# Reshaping a minibinder against thioredoxin 1

Thioredoxin 1 from Pseudomonadota is a small redox protein that uses a pair of cysteines to reduce disulfides in other proteins. The site considered here took in the region around those cysteines, a nearby helix and the loop following it.

Target sequence: MAEIISLGTDNFSRVVNHGLDEAVIYFFASWCRPCRTMRPVFDELVLRGLPSGVSFGIVDIGQAPTIAQTYGIRSVPSVGIFRQGKLLAVVPGEVSIDEVLSRVQRALGPQFL

Starting binder, 63 residues: NNYYYLIEIMIESYEKNSGGYFSEKEEKKDLIKVLKKQGLPVELADKSSDEIYETLKEILENQ

Folding the sequences together gives this model.
Amino acid sequence: MAEIISLGTDNFSRVVNHGLDEAVIYFFASWCRPCRTMRPVFDELVLRGLPSGVSFGIVDIGQAPTIAQTYGIRSVPSVGIFRQGKLLAVVPGEVSIDEVLSRVQRALGPQFL
Amino acid sequence: NNYYYLIEIMIESYEKNSGGYFSEKEEKKDLIKVLKKQGLPVELADKSSDEIYETLKEILENQ
Repeated sequence: MAEIISLGTDNFSRVVNHGLDEAVIYFFASWCRPCRTMRPVFDELVLRGLPSGVSFGIVDIGQAPTIAQTYGIRSVPSVGIFRQGKLLAVVPGEVSIDEVLSRVQRALGPQFL
Repeated sequence: NNYYYLIEIMIESYEKNSGGYFSEKEEKKDLIKVLKKQGLPVELADKSSDEIYETLKEILENQ
């Protein structure tokens, strides 16, 4: 069963840097109107799932600005694609699920779709 | 410190999303709340998205 991990300053390093091989992480803020439109796209990605070893998380950058700063997240909404604690790609803005899947495949390899 | 990085994100997000980013009353209220927590109380309630954007840029320029 695919679950979304709520990530913040208290657990980001433990979960993303030391616990997971691959992660797809949604960065948002409460003041961000386009984030409301993009959240259902991210939720659909989670429901479809990805091959084993890929986890899903969310970060409220208003509550955890240091995470955004550490990884150079410059805008919300954004989807970050991580492998072994390294940010491989950022998908900024409101995009279709097909675009997110294409960017995940490009970053992690074609077997992940 | 951290609030300037948040303001930079707000500015760049506005630019990437073609305006309307702060257009709804609830988003403005949330933005004001975040800025107040960071020690920057600003009167944004009656400002348009463009006016909020200019205000945020002014805050960065004056710091």

The binder's first helix ran from the target's Pro65 past Arg74 to Val76. A binder loop then covered the target's Cys32 and Pro34, and the second helix lay against the target's Trp31.

All structures and effects described here were computed from models of the interface, not measured. Each mutant was compared with the parent, meaning the best design up to that point.

## Leu6 to Tyr, Glu27 to Arg and Leu31 to Tyr

These three replacements together were computed to be unfavorable, so the starting design remained the parent. Tyr6 gained a hydrogen bond to the target's Trp31 but left Pro65, while Tyr31 gave up leucine's contact with that tryptophan. Glu27 had formed a salt bridge with the target's Arg36, whereas Arg27 found no lasting partner. A positive charge plausibly suited this arginine-rich patch poorly, though its share of the loss was not isolated.

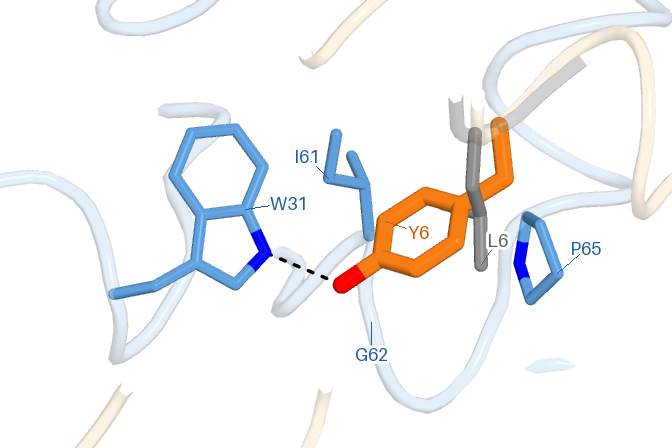
Leu6 to Tyr near the target's Trp31, Ile61, Gly62 and Pro65, with the old side chain gray, the new one orange and target residues blue. Dashes in these pictures mark polar contacts in a single prediction; only those that persist from model to model count as bonds in the text.

## Asn2 to Val

Valine at binder position 2 was computed to be favorable and was carried forward. Asn2 had touched only the target's Pro65, while Val2 also reached Thr66 and Gln69. A branched, nonpolar side chain probably covered this helix surface better than a polar amide.

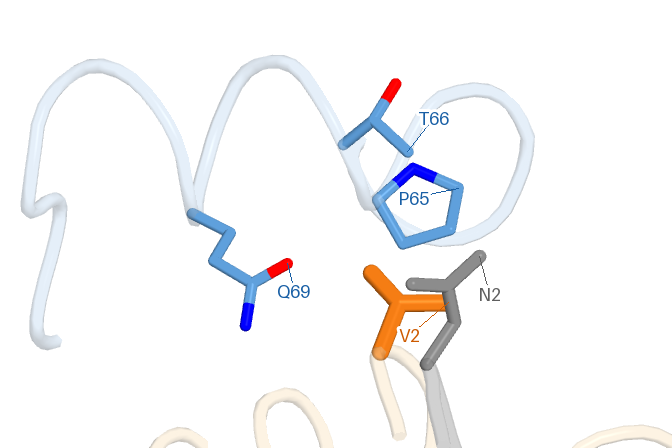
Asn2 to Val beside the target's Pro65, Thr66 and Gln69.

## Val2 to Glu and Tyr21 to Phe

The mutant carrying this pair was computed to be unfavorable and was set aside. Glu2 kept the target's Pro65 but lost Thr66 and Gln69. Phe21 still lay against the target's Trp31, Cys32 and Pro34, but lacked the hydroxyl that had bonded to the Val76 backbone. Either loss could have mattered.

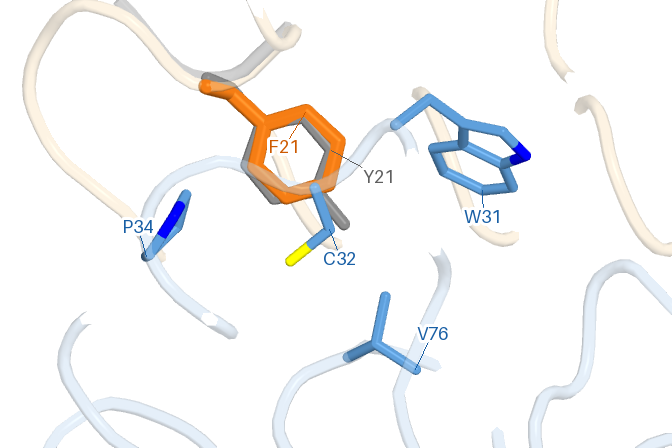
Tyr21 to Phe among the target's Trp31, Cys32, Pro34 and Val76.

## Glu8 to Met and Gly20 to Asp

Together these replacements were computed to be favorable, and both entered the parent. Met8, in the first helix, gave up glutamate's salt bridge with the target's Arg74. In the loop, Asp20 kept glycine's backbone hydrogen bond to the target's Arg33 and added a salt bridge to it. That new charge pair was a plausible source of the gain, but neither change was tested alone.

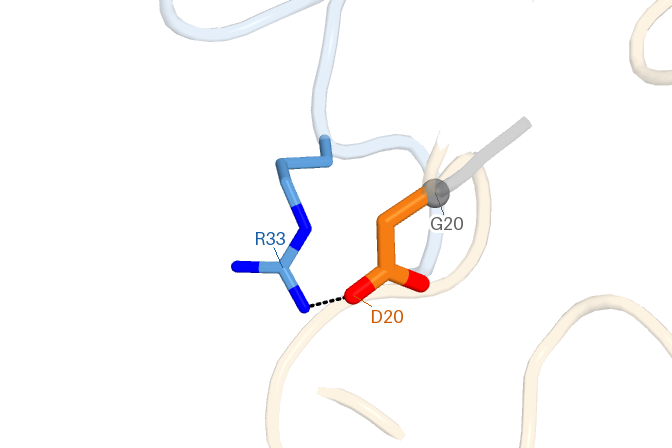
Gly20 to Asp next to the target's Arg33.

## Gln38 to Tyr

This replacement in the second helix was computed to be strongly unfavorable and was dropped. Gln38 had made no persistent contact, and Tyr38 reached the target's Pro65. However, the binder's Leu6 lost the target's Ile61 and Pro65, and Val2 lost Gln69. The bulky ring may have gained its place at the first helix's expense.

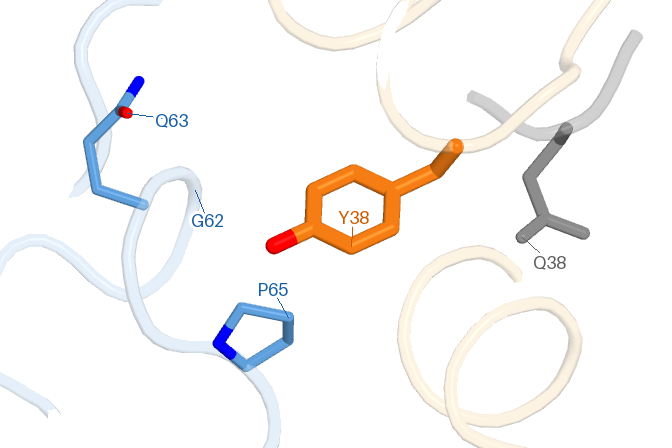
Gln38 to Tyr near the target's Gly62, Gln63 and Pro65, with the old binder overlaid on the new pose.

## Asp20 to Ser and Tyr21 to Phe

Changing both loop residues was computed to be unfavorable, and the parent stood. Ser20 only grazed the target, losing both the salt bridge and the backbone hydrogen bond to Arg33. Phe21 touched the target's Trp31 but again could not bond to Val76. The result fitted a useful role for Asp20, without separating the two replacements.

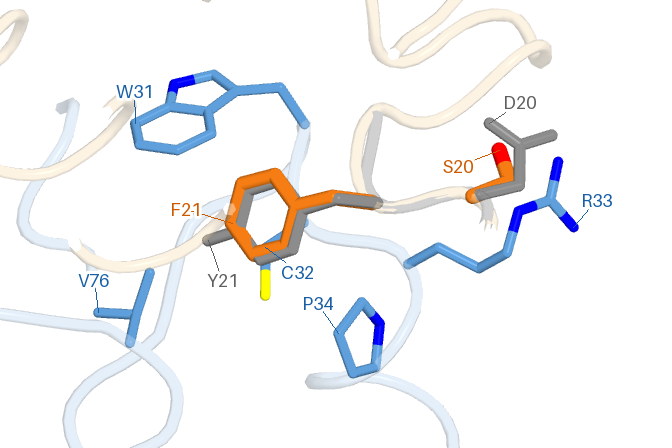
Tyr21 to Phe and Asp20 to Ser, with the target's Trp31, Cys32, Arg33, Pro34 and Val76.

## Met10 to Ile, Tyr21 to Leu and Val34 to Asp

This triple mutant was computed to be favorable and became the parent. Ile10 rested on the target's Trp31, as methionine had. Leu21 added contact with that tryptophan and kept the target's Cys32 and Pro34, though it lost the bond to Val76. Where Val34 had only brushed the target's Trp31, Asp34 hydrogen-bonded to it, despite sitting near the like-charged Asp60.

No replacement could be credited alone, but the tyrosine hydroxyl was evidently dispensable in this combination.

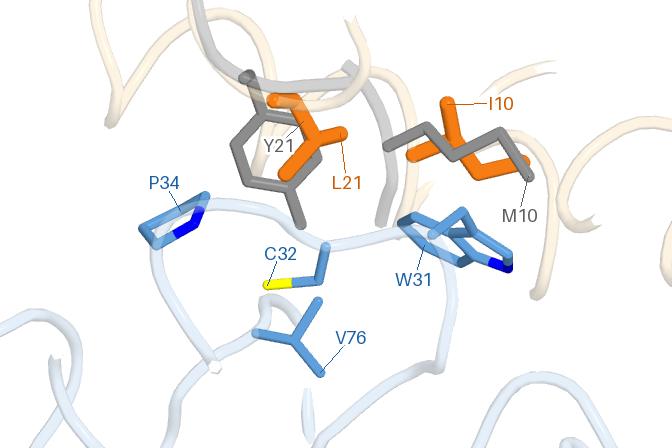
Tyr21 to Leu and Met10 to Ile, with the target's Trp31, Cys32, Pro34 and Val76.

## Tyr5 to Ile

Isoleucine here was computed to be about neutral, so Tyr5 stayed. The tyrosine had hydrogen-bonded to the target's backbone at Ala68 and Ile73, whereas Ile5 simply lay against Pro65 and Gln69. Nonpolar contact may have made up for the lost bonds.

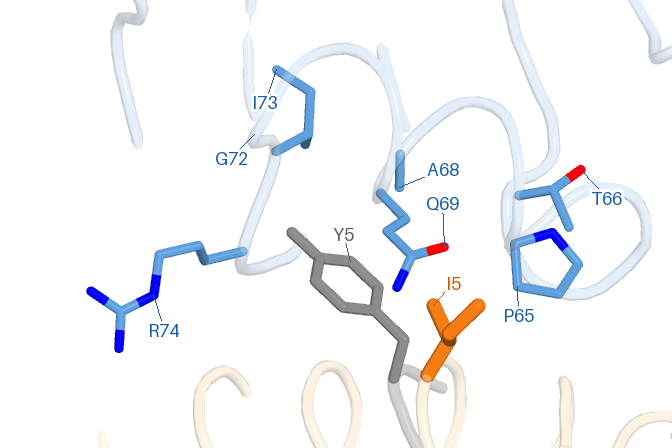
Tyr5 to Ile near the target's Pro65, Ala68, Gln69 and Ile73.

## Leu21 to Trp

Tryptophan in the binder loop was computed to be strongly unfavorable, and leucine was retained. Trp21 touched the same target residues, Trp31, Cys32 and Pro34, and kept the backbone hydrogen bond to Arg33. The binder's Phe22 lost contact with the target's Trp31, but the contacts did not explain so large a drop. The double ring may have been too bulky.

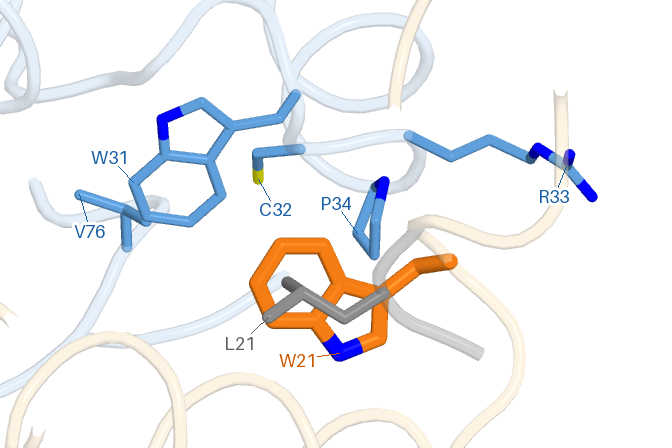
Leu21 to Trp among the target's Trp31, Cys32, Arg33, Pro34 and Val76.

## Met8 to Glu and Asp30 to Glu

This pair was computed to make little difference and was not kept. Glu8 only skimmed the target's Arg74, where methionine had packed, and did not regain its earlier salt bridge. In the second helix, Glu30 stayed against the target's Ser30 and Trp31 but lost aspartate's hydrogen bond to the serine. Neither lost contact appeared essential.

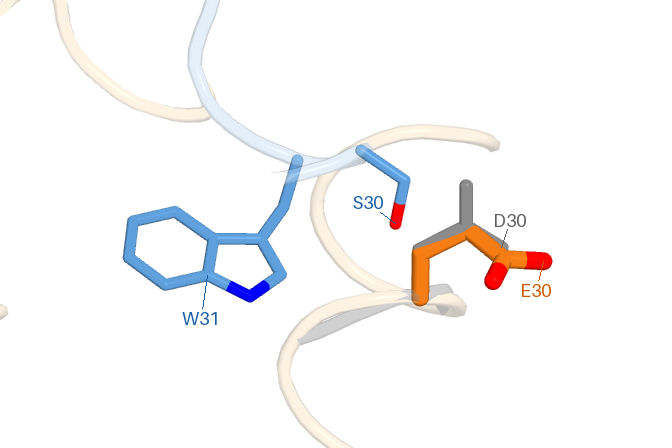
Asp30 to Glu beside the target's Ser30 and Trp31.

## Asp30 to Ser

The serine mutant was computed to be roughly equivalent to the parent, which kept Asp30. The smaller side chain still hydrogen-bonded to the target's Ser30 and touched Trp31, suggesting that this position did not need a charge.

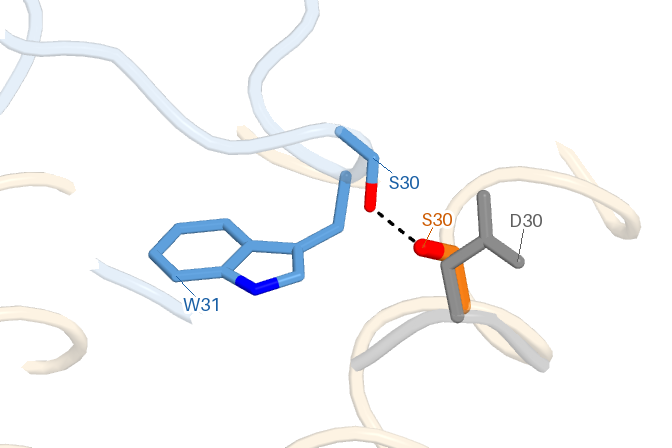
The binder's Asp30 to Ser, beside the target's Ser30 and Trp31.

## Leu21 to Ser

Serine at position 21 was computed to be unfavorable and was not adopted. The backbone hydrogen bond to the target's Arg33 survived, but leucine's packing against Trp31, Cys32 and Pro34 disappeared. Serine was probably too small and polar to cover that surface.

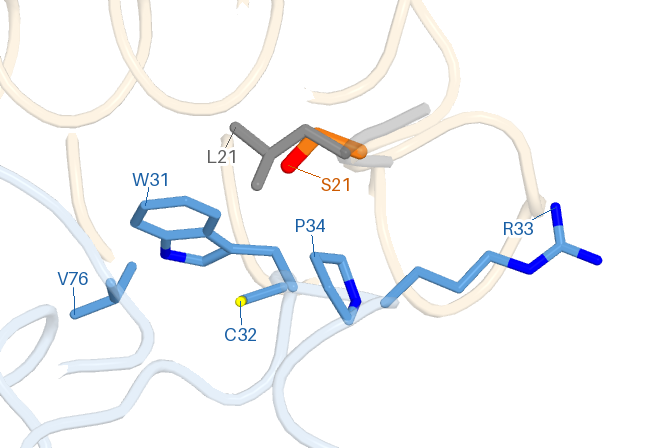
Leu21 to Ser, with the target's Trp31, Cys32, Arg33, Pro34 and Val76.

## Leu21 to His

This replacement was computed to be unfavorable, leaving the parent unchanged. His21 reached the target's Cys32 and Pro34 but lost Trp31 and the backbone bond to Arg33. The neighboring Asp20 also lost its salt bridge, so the flat, polar ring may have unsettled the binder loop.

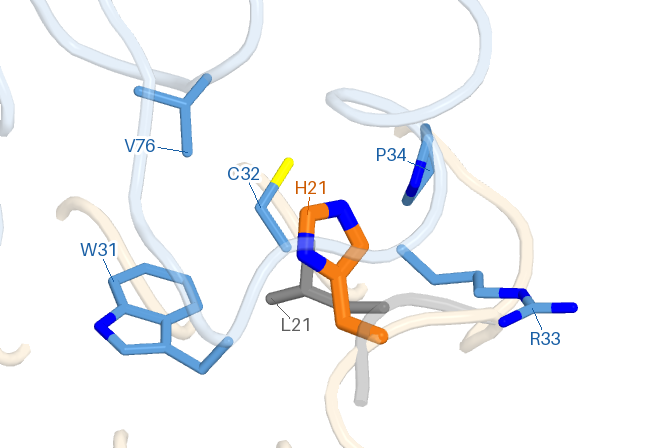
Leu21 to His, with the target's Trp31, Cys32, Arg33, Pro34 and Val76.

## Asn17 to Arg, Leu21 to Arg and Phe22 to Ala

In combination, these were computed to be unfavorable, and none was kept. Arg17 lost asparagine's contact with the target's Pro34, Arg21 made only glancing contact with Arg33, and Ala22 no longer reached Trp31. The first helix also lost its polar links to the target's Arg74 and Val76. Lost nonpolar cover and added positive charge could both have contributed.

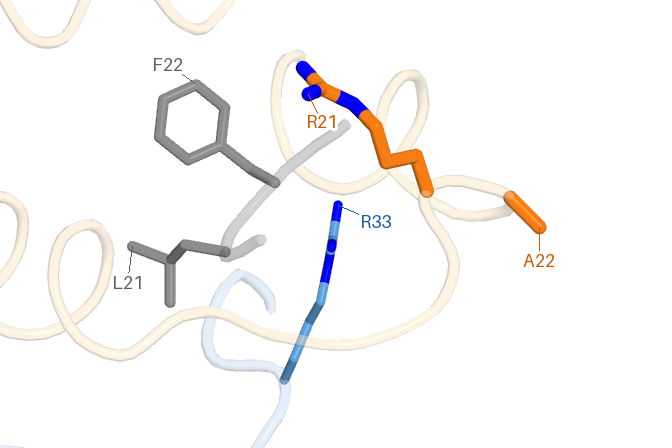
Leu21 to Arg and Phe22 to Ala near the target's Arg33, with the old binder superposed on the new pose.

## Val2 to Ile

Isoleucine at position 2 was computed to be favorable and joined the parent. Val2 had by then lost the target's Gln69, and Ile2 recovered it while keeping Pro65 and Thr66, probably through the reach of its extra carbon. Elsewhere, the binder's Asp34 and Lys37 gained hydrogen bonds to the target's Gln63.

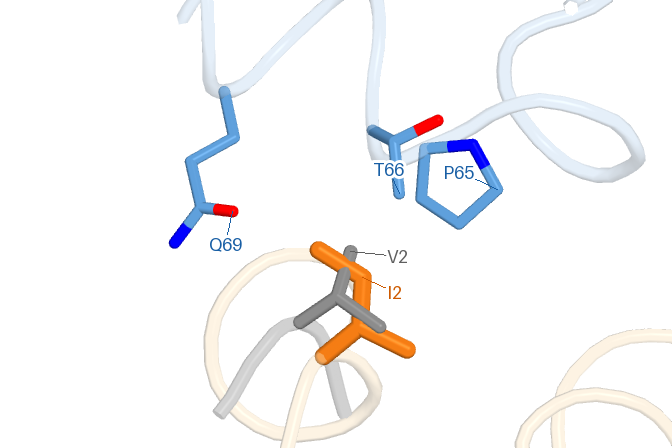
Val2 to Ile against the target's Pro65, Thr66 and Gln69.

## Gln38 to Tyr, revisited

On this parent, the replacement was computed to be unfavorable, though less severely than before, and glutamine stayed. Gln38 already touched the target's Pro65, so Tyr38 gained no new partner. The first helix kept its contacts this time, and the cause of the decline was not evident.

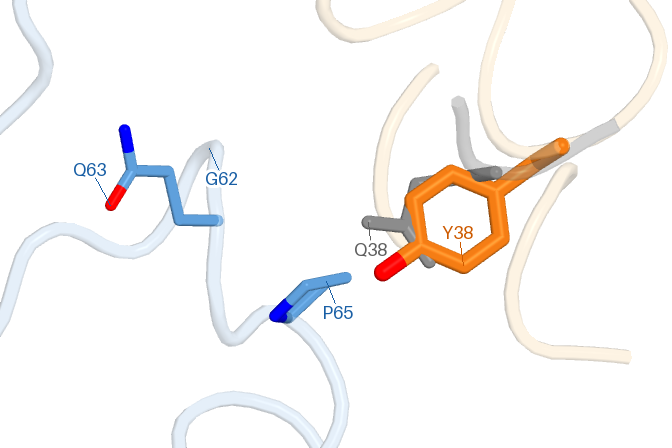
Gln38 to Tyr near the target's Gly62, Gln63 and Pro65.

## What this target wants from a binder

The best design carried Ile2, Met8, Ile10, Asp20, Leu21 and Asp34. It was computed to be far more favorable than the start, with a confidently predicted interface.

Final binder: NIYYYLIMIIIESYEKNSGDLFSEKEEKKDLIKDLKKQGLPVELADKSSDEIYETLKEILENQ

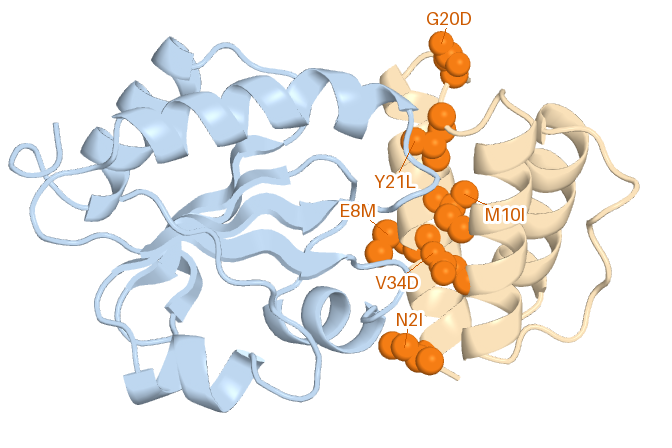
The final complex, with the target pale blue, the binder pale orange and side chains that differ from the start as orange spheres.

The predictions favored branched, nonpolar side chains at two binder positions. At position 2, against the target's Pro65, Thr66 and Gln69, valine improved on asparagine and isoleucine on valine. At position 21, over the target's Trp31, Cys32 and Pro34, leucine beat serine, histidine and especially tryptophan.

The favored models also surrounded the target's Trp31 with the binder's Ile10, Leu31 and a hydrogen-bonding Asp34. Acidic side chains met the target's arginines: Asp20, Glu24 and Glu27 at Arg33, Glu27 at Arg36, and Glu12 at Arg74. These residues were not tested individually. Binder positions 5, 8 and 30 tolerated the alternatives tried.

The predictions argued against tyrosine at binder position 38 and against bulky or polar substitutes for Leu21. More tentatively, since those mutants carried several replacements, they disfavored adding arginine near the target's Arg33 and Arg36.